# Shaping a minibinder against FabZ

How does a small helical protein hold a surface that mixes greasy side chains with exposed backbone? The first call for close nonpolar packing, while the second needs hydrogen-bond partners to replace the water that a binder pushes aside. This site on FabZ, the 3-hydroxyacyl-[acyl-carrier-protein] dehydratase of a BD1-7 clade bacterium, poses both problems. All structures and binding effects here come from computation, with nothing measured.

Target sequence: MPTPLQCEKQDNKVRADIAITDDLLYFPGHFPGQPILPGFAMIDWVMQLAQSHFELPLEAFEPMQMEVVKFKNVVQPGITITLDVEYRNERVYYVISSDQGEHCSGRILVNQTDT

Starting binder, 94 residues: PDELVRILLEIAREAADESDEKVADAFIGALYFYQRRHGPDATLAALERVPPETLRSLLLRSADGNYFSPVLEALERGEGARAISAAFNGPPPN

The two are predicted to dock like this:
């Protein structure tokens, strides 16, 4: 995950602003004729924020269970996206947006068993 | 290996009785879980063994907005596995 321009946590919520530049490893020659940010890169960033800010170990996300996952508008270089991440009800909720609109949203069921 | 292929075929077979939301959750979740365990290269290799019509069916049930439009176009050219991998997984690590 690129270093956020801004990252703020309040209680069970985190908001991070990430500049999407064309020097990210995801873009060169990746998708034919259209540089787009891979959808799972954004999911990885959501998980990284959740692990760091909500003290969730990697084991909490196994098995991975996505709920209401939506990918709407592609993310291309030259914009800044906002990741709004909230931990509640055994789930990590996320909305990823920019001044172009919503790019991705959904929730990840977290496994909170002692195993 | 064949684990992802089997899972995707089962999701597609059962899709007629499921909502678009549940189909999308299952499809995208299976891709992410497999990619986490085995990496993007193994995920692409597995996707290349899934029948193109199965990939098309799952993508159509998962489509929302313009995010999947380039992937659906690539499916018509027989490049669906690579397009799905590119749209979701990013480049393989070194």
């Amino acid at each position: 995950m690129p270093t956020p321009l801004q990252c703020e946590k309040q209680d069970n919520k985190v908001r991070a602003d990430i500049a999407i530049t064309d020097d990210l490893l995801y873009f060169p020659g990746h998708f034919p004729g259209q540089p787009i940010l891979p959808g799972f890169a954004m999911i990885d960033w959501v998980m990284q924020l959740a692990q760091s800010h909500f003290e969730l170990p990697l084991e909490a996300f196994e098995p991975m269970q996505m709920e209401v996952v939506k990918f709407k508008n592609v993310v291309q270089p030259g914009i800044t996206i906002t990741l709004d991440v909230e931990y509640r009800n055994e789930r990590v909720y996320y909305v990823i947006s920019s001044d172009q609109g919503e790019h991705c949203s959904g929730r990840i069921l977290v496994n909170q068993t002692d195993t | 290996p064949d684990e992802l292929v089997r899972i995707l075929l089962e999701i597609a077979r059962e899709a007629a009785d499921e909502s678009d939301e549940k189909v999308a959750d299952a499809f995208i979740g299976a891709l992410y879980f497999y990619q986490r365990r085995h990496g993007p290269d193994a995920t692409l290799a597995a996707l290349e063994r899934v029948p193109p019509e199965t990939l098309r069916s799952l993508l159509l049930r998962s489509a929302d907005g313009n995010y999947f439009s380039p992937v659906l176009e690539a499916l018509e050219r027989g490049e669906g596995a690579r397009a799905i991998s590119a749209a979701f997984n990013g480049p393989p690590p070194n």

Each design is built on and compared with the baseline, the best binder so far. Substitutions always belong to the binder, and FabZ residues are marked as the target's.

## The hydrophobic patch and its rim

The first design is Gly29→Ser + Pro52→Lys + Pro70→Phe + Phe88→Leu. Gly29 grazes target Met66, Pro52 has no lasting contact, Pro70 rests on target Phe31, and Phe88 packs against target Phe40 and Phe71. Computed binding goes up, and this becomes the baseline. Ser29 hydrogen-bonds to the backbone of target Met66, Phe70 covers target Phe31, Gln34 and Ile36, and Leu88 keeps its predecessor's contacts. The added bond and broader packing may both help, but neither is tested alone.

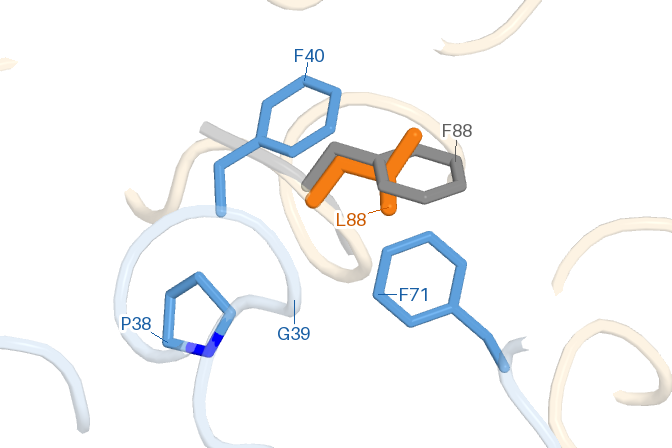
Phe88→Leu beside target Phe40 and Phe71, with the old side chain gray, the new one orange and target residues blue. The close-ups each come from a single predicted structure, whose polar contacts are dashed; only those that persist from model to model count as bonds in the text.

Next comes Ser29→Tyr + Phe70→Tyr + Arg77→Lys + Ala86→Ile. Ser29 and Phe70 make the contacts just described, Arg77 skims target Phe31, and Ala86 touches target His30 and Phe31. The set is computed to be strongly unfavorable and is dropped. Tyr29 bonds to the backbone of target Met64 instead of Met66, and Tyr70 hydrogen-bonds to target Gln34. Elsewhere, binder Arg36 loses a salt bridge with target Asp44. The added bulk may disturb the fit more than new bonds can repay.

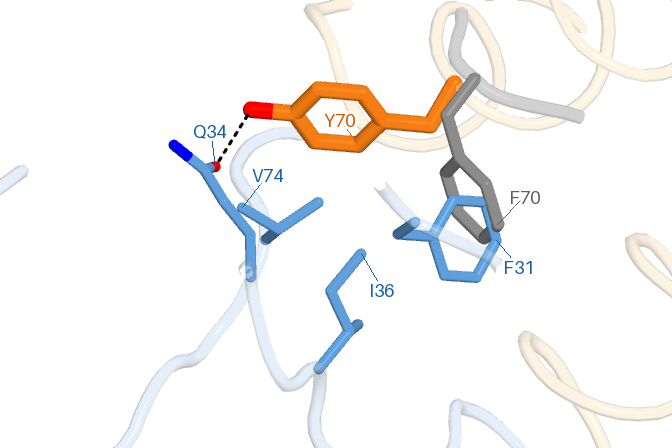
Phe70→Tyr with target Phe31, Gln34, Ile36 and Val74.

Ile28→Val + Tyr32→Leu shrinks two side chains on helix 2. Ile28 packs on target Phe40, Met66, Val69 and Phe71, while Tyr32 lies among target Phe40, Ile43, Met47, Met64 and Met66 and hydrogen-bonds to Asp44. Computed binding goes down, so the baseline stands. Val28 no longer reaches target Phe40 or Met66, and Leu32 loses target Ile43, Met47 and Asp44. The smaller residues probably underfill the patch.

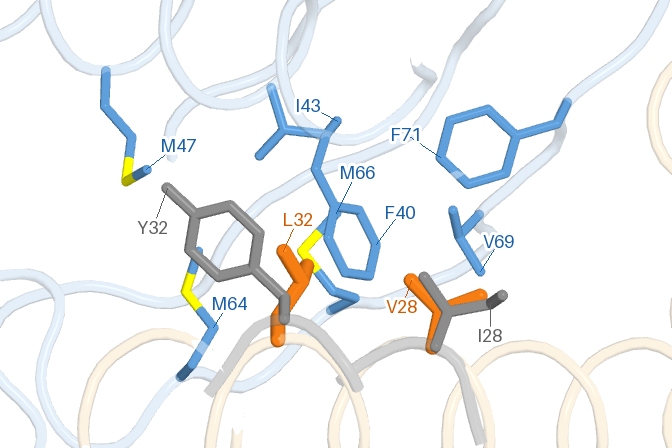
Tyr32→Leu and Ile28→Val among target Phe40, Ile43, Met47, Met66 and Phe71.

In Asp64→Tyr + Leu88→Val, the loop residue Asp64 starts against target Lys72. Leu88, on helix 6, packs on target Phe40 and Phe71 and shares a backbone hydrogen bond with Phe40. The pair is computed to be unfavorable and is set aside. Tyr64 only brushes target Val69 and Lys70, and Val88 retains just the Phe40 packing. Lost reach at 88 and lost charge near the lysine are both plausible costs.

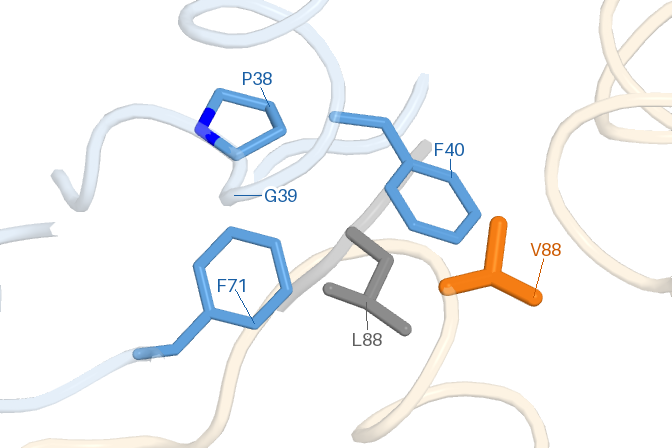
Leu88→Val near target Gly39, Phe40 and Phe71.

Arg77→His changes a helix 5 residue that hardly meets target Phe31. Computed binding falls, and arginine stays. His77 has no lasting contact, and binder Asp64, Tyr67 and Arg82 lose packing on target Lys72, Asn73 and Phe31, respectively. The effect may be indirect, since the original contact explains little.

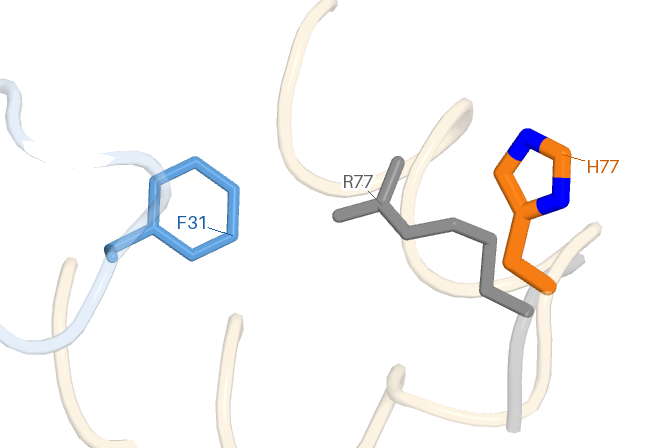
Arg77→His near target Phe31.

Leu31→Ile + Tyr32→Phe + Ala86→Val + Pro92→Leu follows. Leu31 touches target Phe40, Tyr32 bonds to target Asp44 from within the patch, Ala86 meets target His30 and Phe31, and Pro92 has no steady partner. Together they are computed to be unfavorable, leaving the baseline unchanged. Ile31 and Val86 keep the old contacts, but Phe32 loses target Asp44 and Met66. The missing hydroxyl is a reasonable suspect, as leucine here also lacks it, though neither change is isolated.

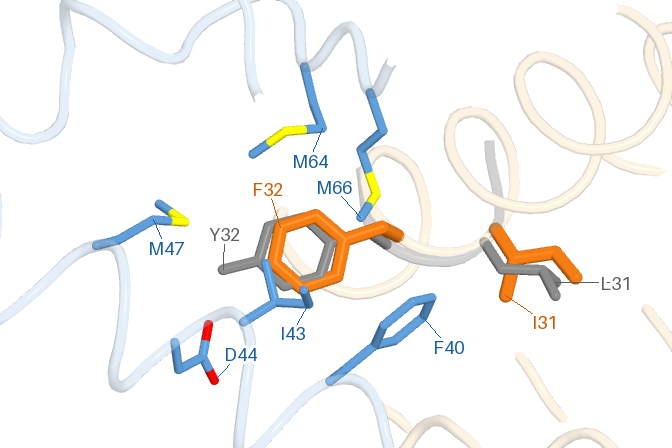
Tyr32→Phe and Leu31→Ile with target Phe40, Asp44, Met47 and Met66.

## The binder's tail and the loops facing it

Pro91→Met alters a tail residue resting on target Tyr26. Computed binding is essentially unchanged, and proline is retained. Met91 lies against target His30 instead, apparently trading one peripheral contact for another.

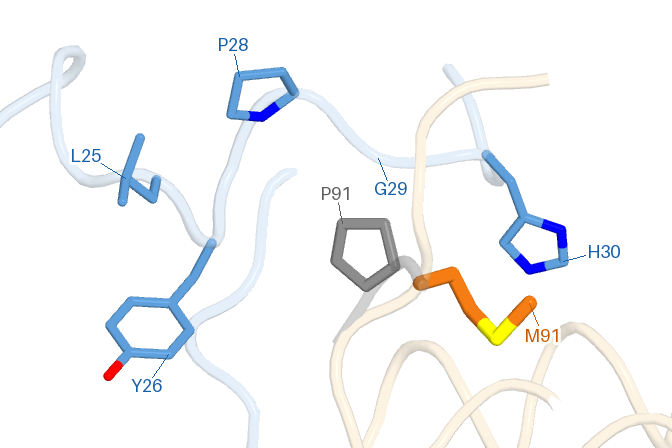
Pro91→Met beside target Tyr26, Pro28 and His30.

Glu79→Pro + Leu88→Met falls within helix 6, where Glu79 grazes target Phe31 and Leu88 sits against target Phe40 and Phe71. Computed binding drops sharply, and the design is discarded. No reliable bound arrangement emerges, so there are no new contacts to read. Proline may distort the helix, or flexible methionine may fit poorly.

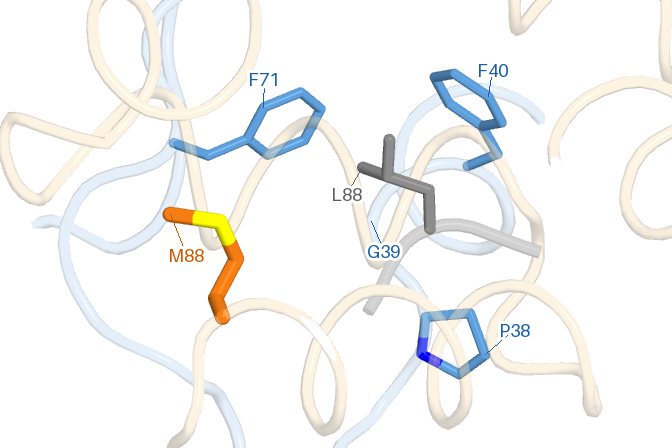
Leu88→Met, laid onto the earlier design's pose, near target Phe40 and Phe71.

## Along the target's exposed backbone

Glu21→Pro + Tyr67→Phe + Phe70→Gln + Arg77→Tyr spans several parts of the site. Glu21 touches target Val68, Phe70 covers target Phe31, Gln34 and Ile36, and Arg77 skims that same Phe31. Tyr67 packs along target Phe71 to Val74 and bonds to the backbones of target Gly39 and Lys72. The combination is computed to be highly unfavorable and is not kept. The model cannot place this binder with confidence. A helical proline, a missing hydroxyl and a lost aromatic ring could each contribute.

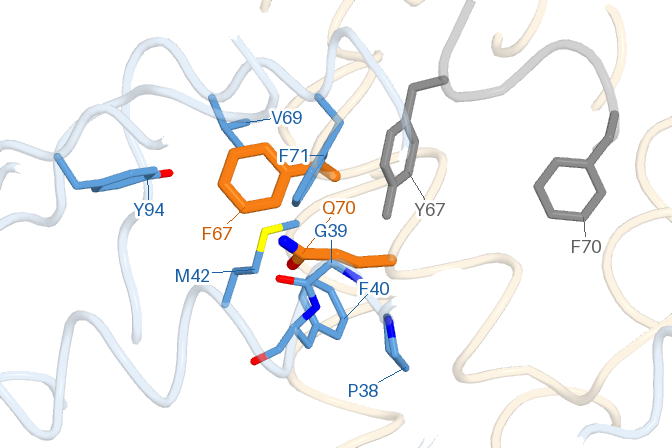
Tyr67→Phe and Phe70→Gln, laid onto the earlier design's pose, with target Gly39, Phe40, Met42 and Phe71.

In Pro1→Met + Asn66→Asp, Pro1 has no steady target contact, and Asn66 pairs backbone to backbone with target Lys72. Computed binding rises, and both substitutions enter the baseline. Asp66 preserves the pairing, Met1 finds no partner, and binder Tyr67 gains a bond to the backbone of target Leu37. A negative charge may suit the nearby lysine, although Asp66 shows no salt bridge and is not tested alone.

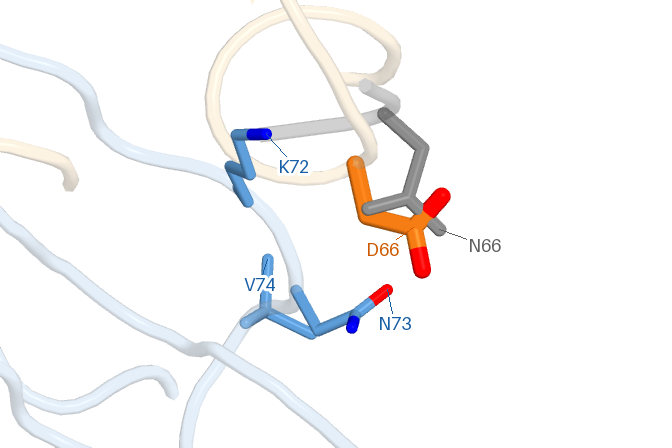
Asn66→Asp beside target Lys72, Asn73 and Val74.

Asp25→Gln + Asp66→Pro replaces two acidic residues. Asp25 touches target Glu67 and bonds to the backbones of target Val68 and Val69, while Asp66 pairs with target Lys72. This is computed to be unfavorable, so both aspartates remain. Gln25 bonds to the backbone of target Met66 instead, and binder Ser29 loses its bond there. Pro66 packs on target Lys72 and Asn73 without the backbone pairing, plausibly because proline has no amide hydrogen to donate.

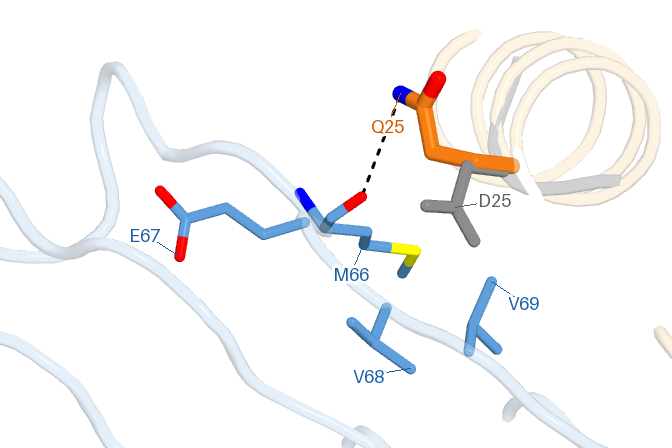
Asp25→Gln along target Met66, Glu67, Val68 and Val69.

Tyr67→Trp + Asn94→Trp introduces two large rings. Tyr67 currently packs on target Ile36, Met42, Phe71, Asn73 and Val74 and bonds to the backbones of Leu37 and Lys72; Asn94 has no lasting contact. Computed binding goes down steeply, and the baseline holds. Trp67 keeps the target Lys72 bond but loses Leu37, Ile36, Met42 and Asn73. With Trp94 making no steady contact, a poor fit at 67 is the likelier cause.

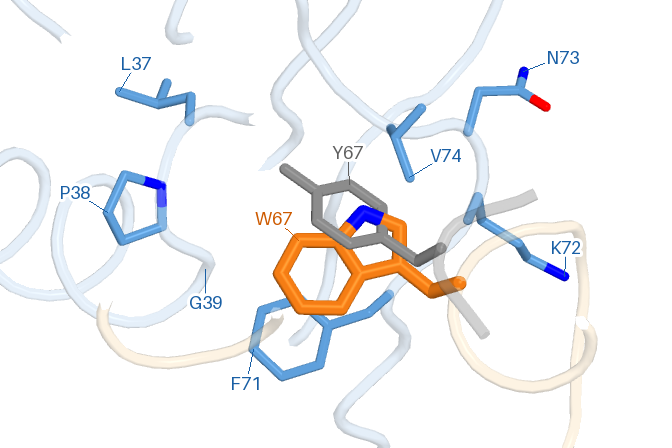
Tyr67→Trp among target Leu37, Gly39, Phe71, Lys72 and Val74.

Tyr67→Glu + Arg77→Glu puts negative charge at the same tyrosine site and at the arginine bordering target Phe31. The result is computed to be very unfavorable and is not carried forward. Glu67 merely packs on target Phe71 and Lys72, and Glu77 has no steady partner. Binder Asp66 and Leu88 also lose their backbone bonds. A carboxylate probably suits the largely nonpolar tyrosine site badly, though position 77 may share the cost.

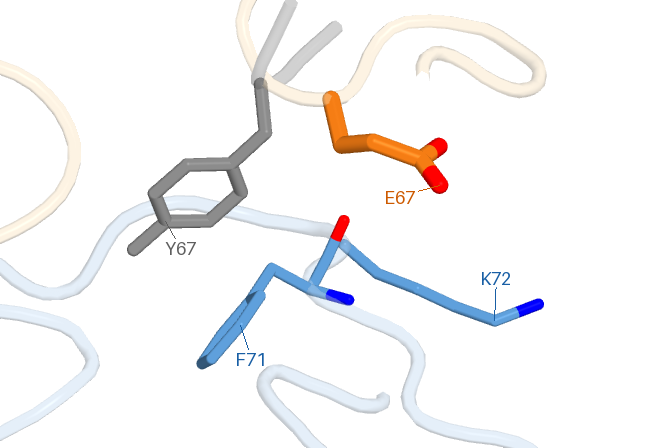
Tyr67→Glu with target Phe71 and Lys72, the old binder laid onto the new pose.

## Around target Phe31 and Phe40

With Leu72→Phe + Asn89→Gly, the starting points are Leu72 on helix 5, without steady target contact, and Asn89, which leans on target Phe40. The pair is computed to be favorable and forms the new baseline. Phe72 still has no target partner and Gly89 only brushes target Pro38 and Phe40, but binder Leu88 gains a backbone bond to target Gly39. Glycine may let the end of helix 6 settle closer, or Phe72 may improve packing within the binder.

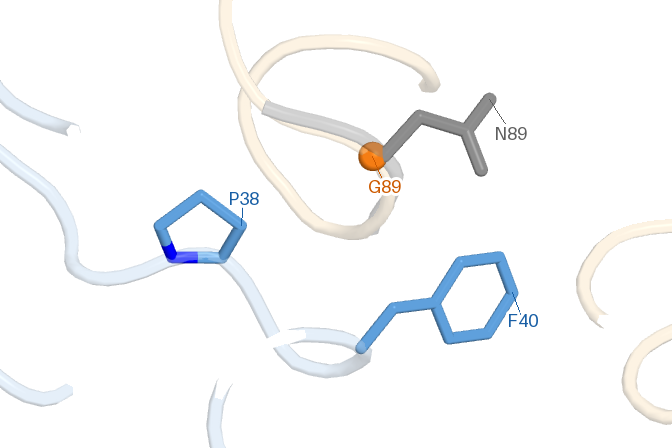
Asn89→Gly near target Pro38 and Phe40.

Phe70→Ile + Glu79→Leu changes the ring covering target Phe31, Gln34 and Ile36, along with a glutamate at the edge of that Phe31. Computed binding declines, and neither substitution is adopted. Ile70 touches target Phe31 and Val74 but gives up Gln34 and Ile36, while Leu79 makes no lasting contact. A flat ring probably covers this loop better than a compact branched chain.

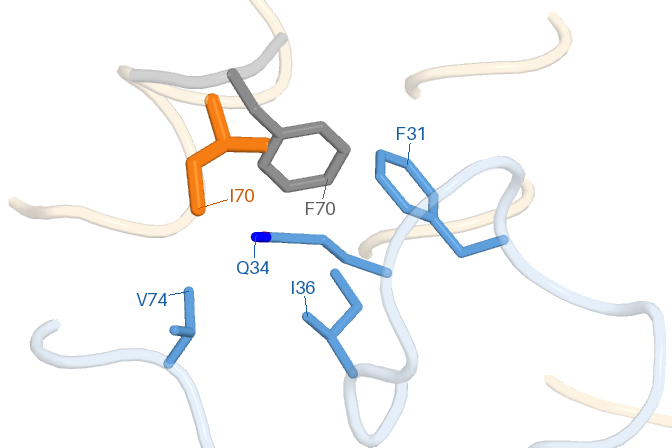
Phe70→Ile with target Phe31, Gln34, Ile36 and Val74.

Leu88→Ile swaps isomers at a residue that packs on target Phe40 and Phe71 and bonds to the backbones of Gly39 and Phe40. Computed binding plunges, so leucine stays. Ile88 loses target Phe71 and the Gly39 bond, and binder Asp66 loses its pairing with target Lys72. Like valine, isoleucine branches next to the backbone and fails to reach target Phe71, suggesting that shape matters here beyond hydrophobicity.

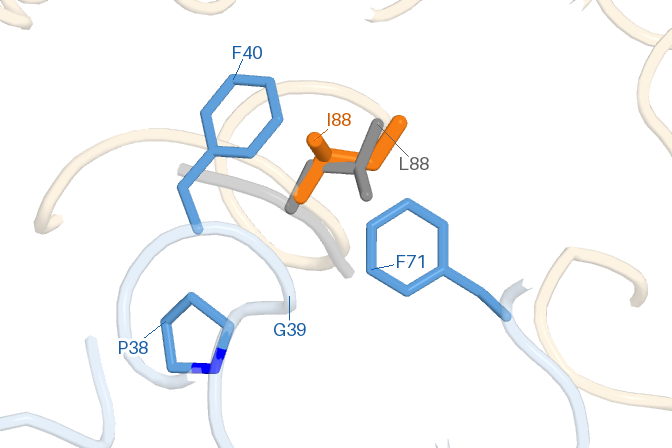
Leu88→Ile beside target Gly39, Phe40 and Phe71.

## Helix 2 and the end of helix 6

Ser29→Asn modifies a residue that touches target Met64 and bonds to the backbone of target Met66. Computed binding goes up, and Asn29 joins the baseline. It keeps the bond and now packs on target Met66. The amide may span this gap more comfortably than serine, without the bulk of tyrosine.

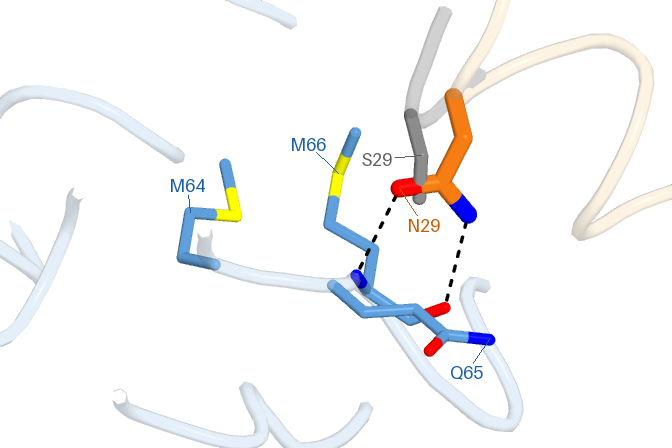
Ser29→Asn beside target Met64, Gln65 and Met66.

Gly90→Val adds a side chain where the tail just brushes target Pro38. The change is computed to be about neutral, and glycine is kept. Val90 packs on target Phe40, so an extra hydrophobic contact need not bring a predicted gain.

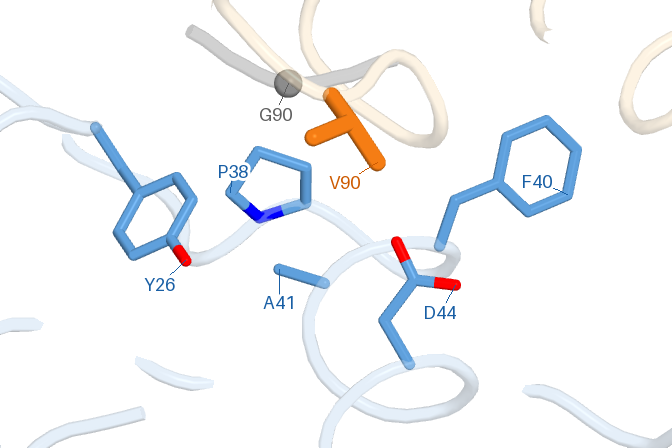
Gly90→Val near target Tyr26, Pro38 and Phe40.

Ala87→Leu enlarges a residue whose backbone bonds to target Gly39. It is computed to be strongly unfavorable, and alanine remains. Leu87 now packs on target Phe40 and Phe71 and takes over the Phe40 backbone bond from binder Leu88, while binder Ala86 bonds to target Gly39. The contacts have slipped by one residue, suggesting that the larger side chain pushes helix 6 out of register.

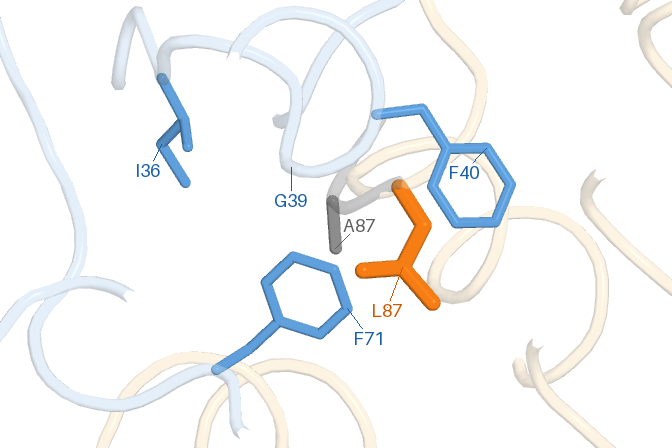
Ala87→Leu among target Ile36, Gly39, Phe40 and Phe71.

## The whole interface

The best design is the baseline that gained Asn29. Relative to the start, it carries Pro1→Met + Gly29→Asn + Pro52→Lys + Asn66→Asp + Pro70→Phe + Leu72→Phe + Phe88→Leu + Asn89→Gly. Its computed binding is far better, and its interface is modelled with confidence.

Final sequence: MDELVRILLEIAREAADESDEKVADAFINALYFYQRRHGPDATLAALERVPKETLRSLLLRSADGDYFSFVFEALERGEGARAISAALGGPPPN

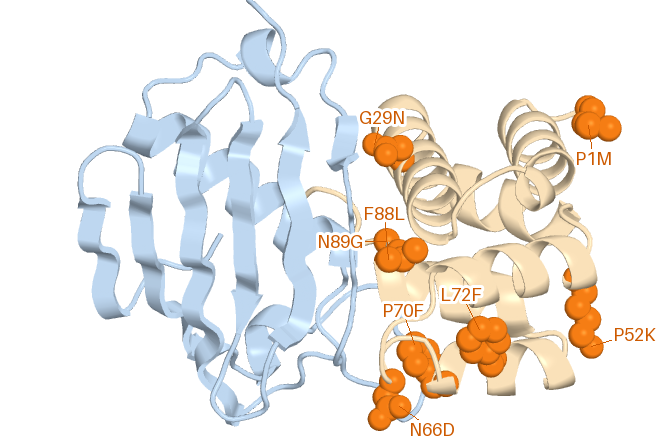
The final complex, with the target pale blue, the binder pale orange and side chains that differ from the start as orange spheres.

The predictions favor well-fitted nonpolar side chains around target Phe40 and Phe71: binder Ile28, Leu88 and Tyr32, whose hydroxyl also reaches target Asp44. They favor Tyr67 against target Phe71 to Val74, and Phe70 across the loop bearing target Phe31.

Exposed target backbone calls for precisely placed partners. Short polar side chains serve on helix 2, with binder Asp25 meeting target Val68 and Val69 and binder Asn29 meeting target Met66. The binder's own backbone does the rest, at 66 and 67 against target Lys72 and at 87 and 88 against target Gly39 and Phe40.

The clearest things to avoid, each tested alone, are isoleucine at binder position 88, leucine in place of the small Ala87, and histidine in place of Arg77. Evidence from combined substitutions also argues against replacing either interface tyrosine, shrinking Ile28, or putting proline in the contacting helices or the backbone-pairing loop. Larger hydrophobic residues at tail positions 90 and 91 bring no predicted benefit.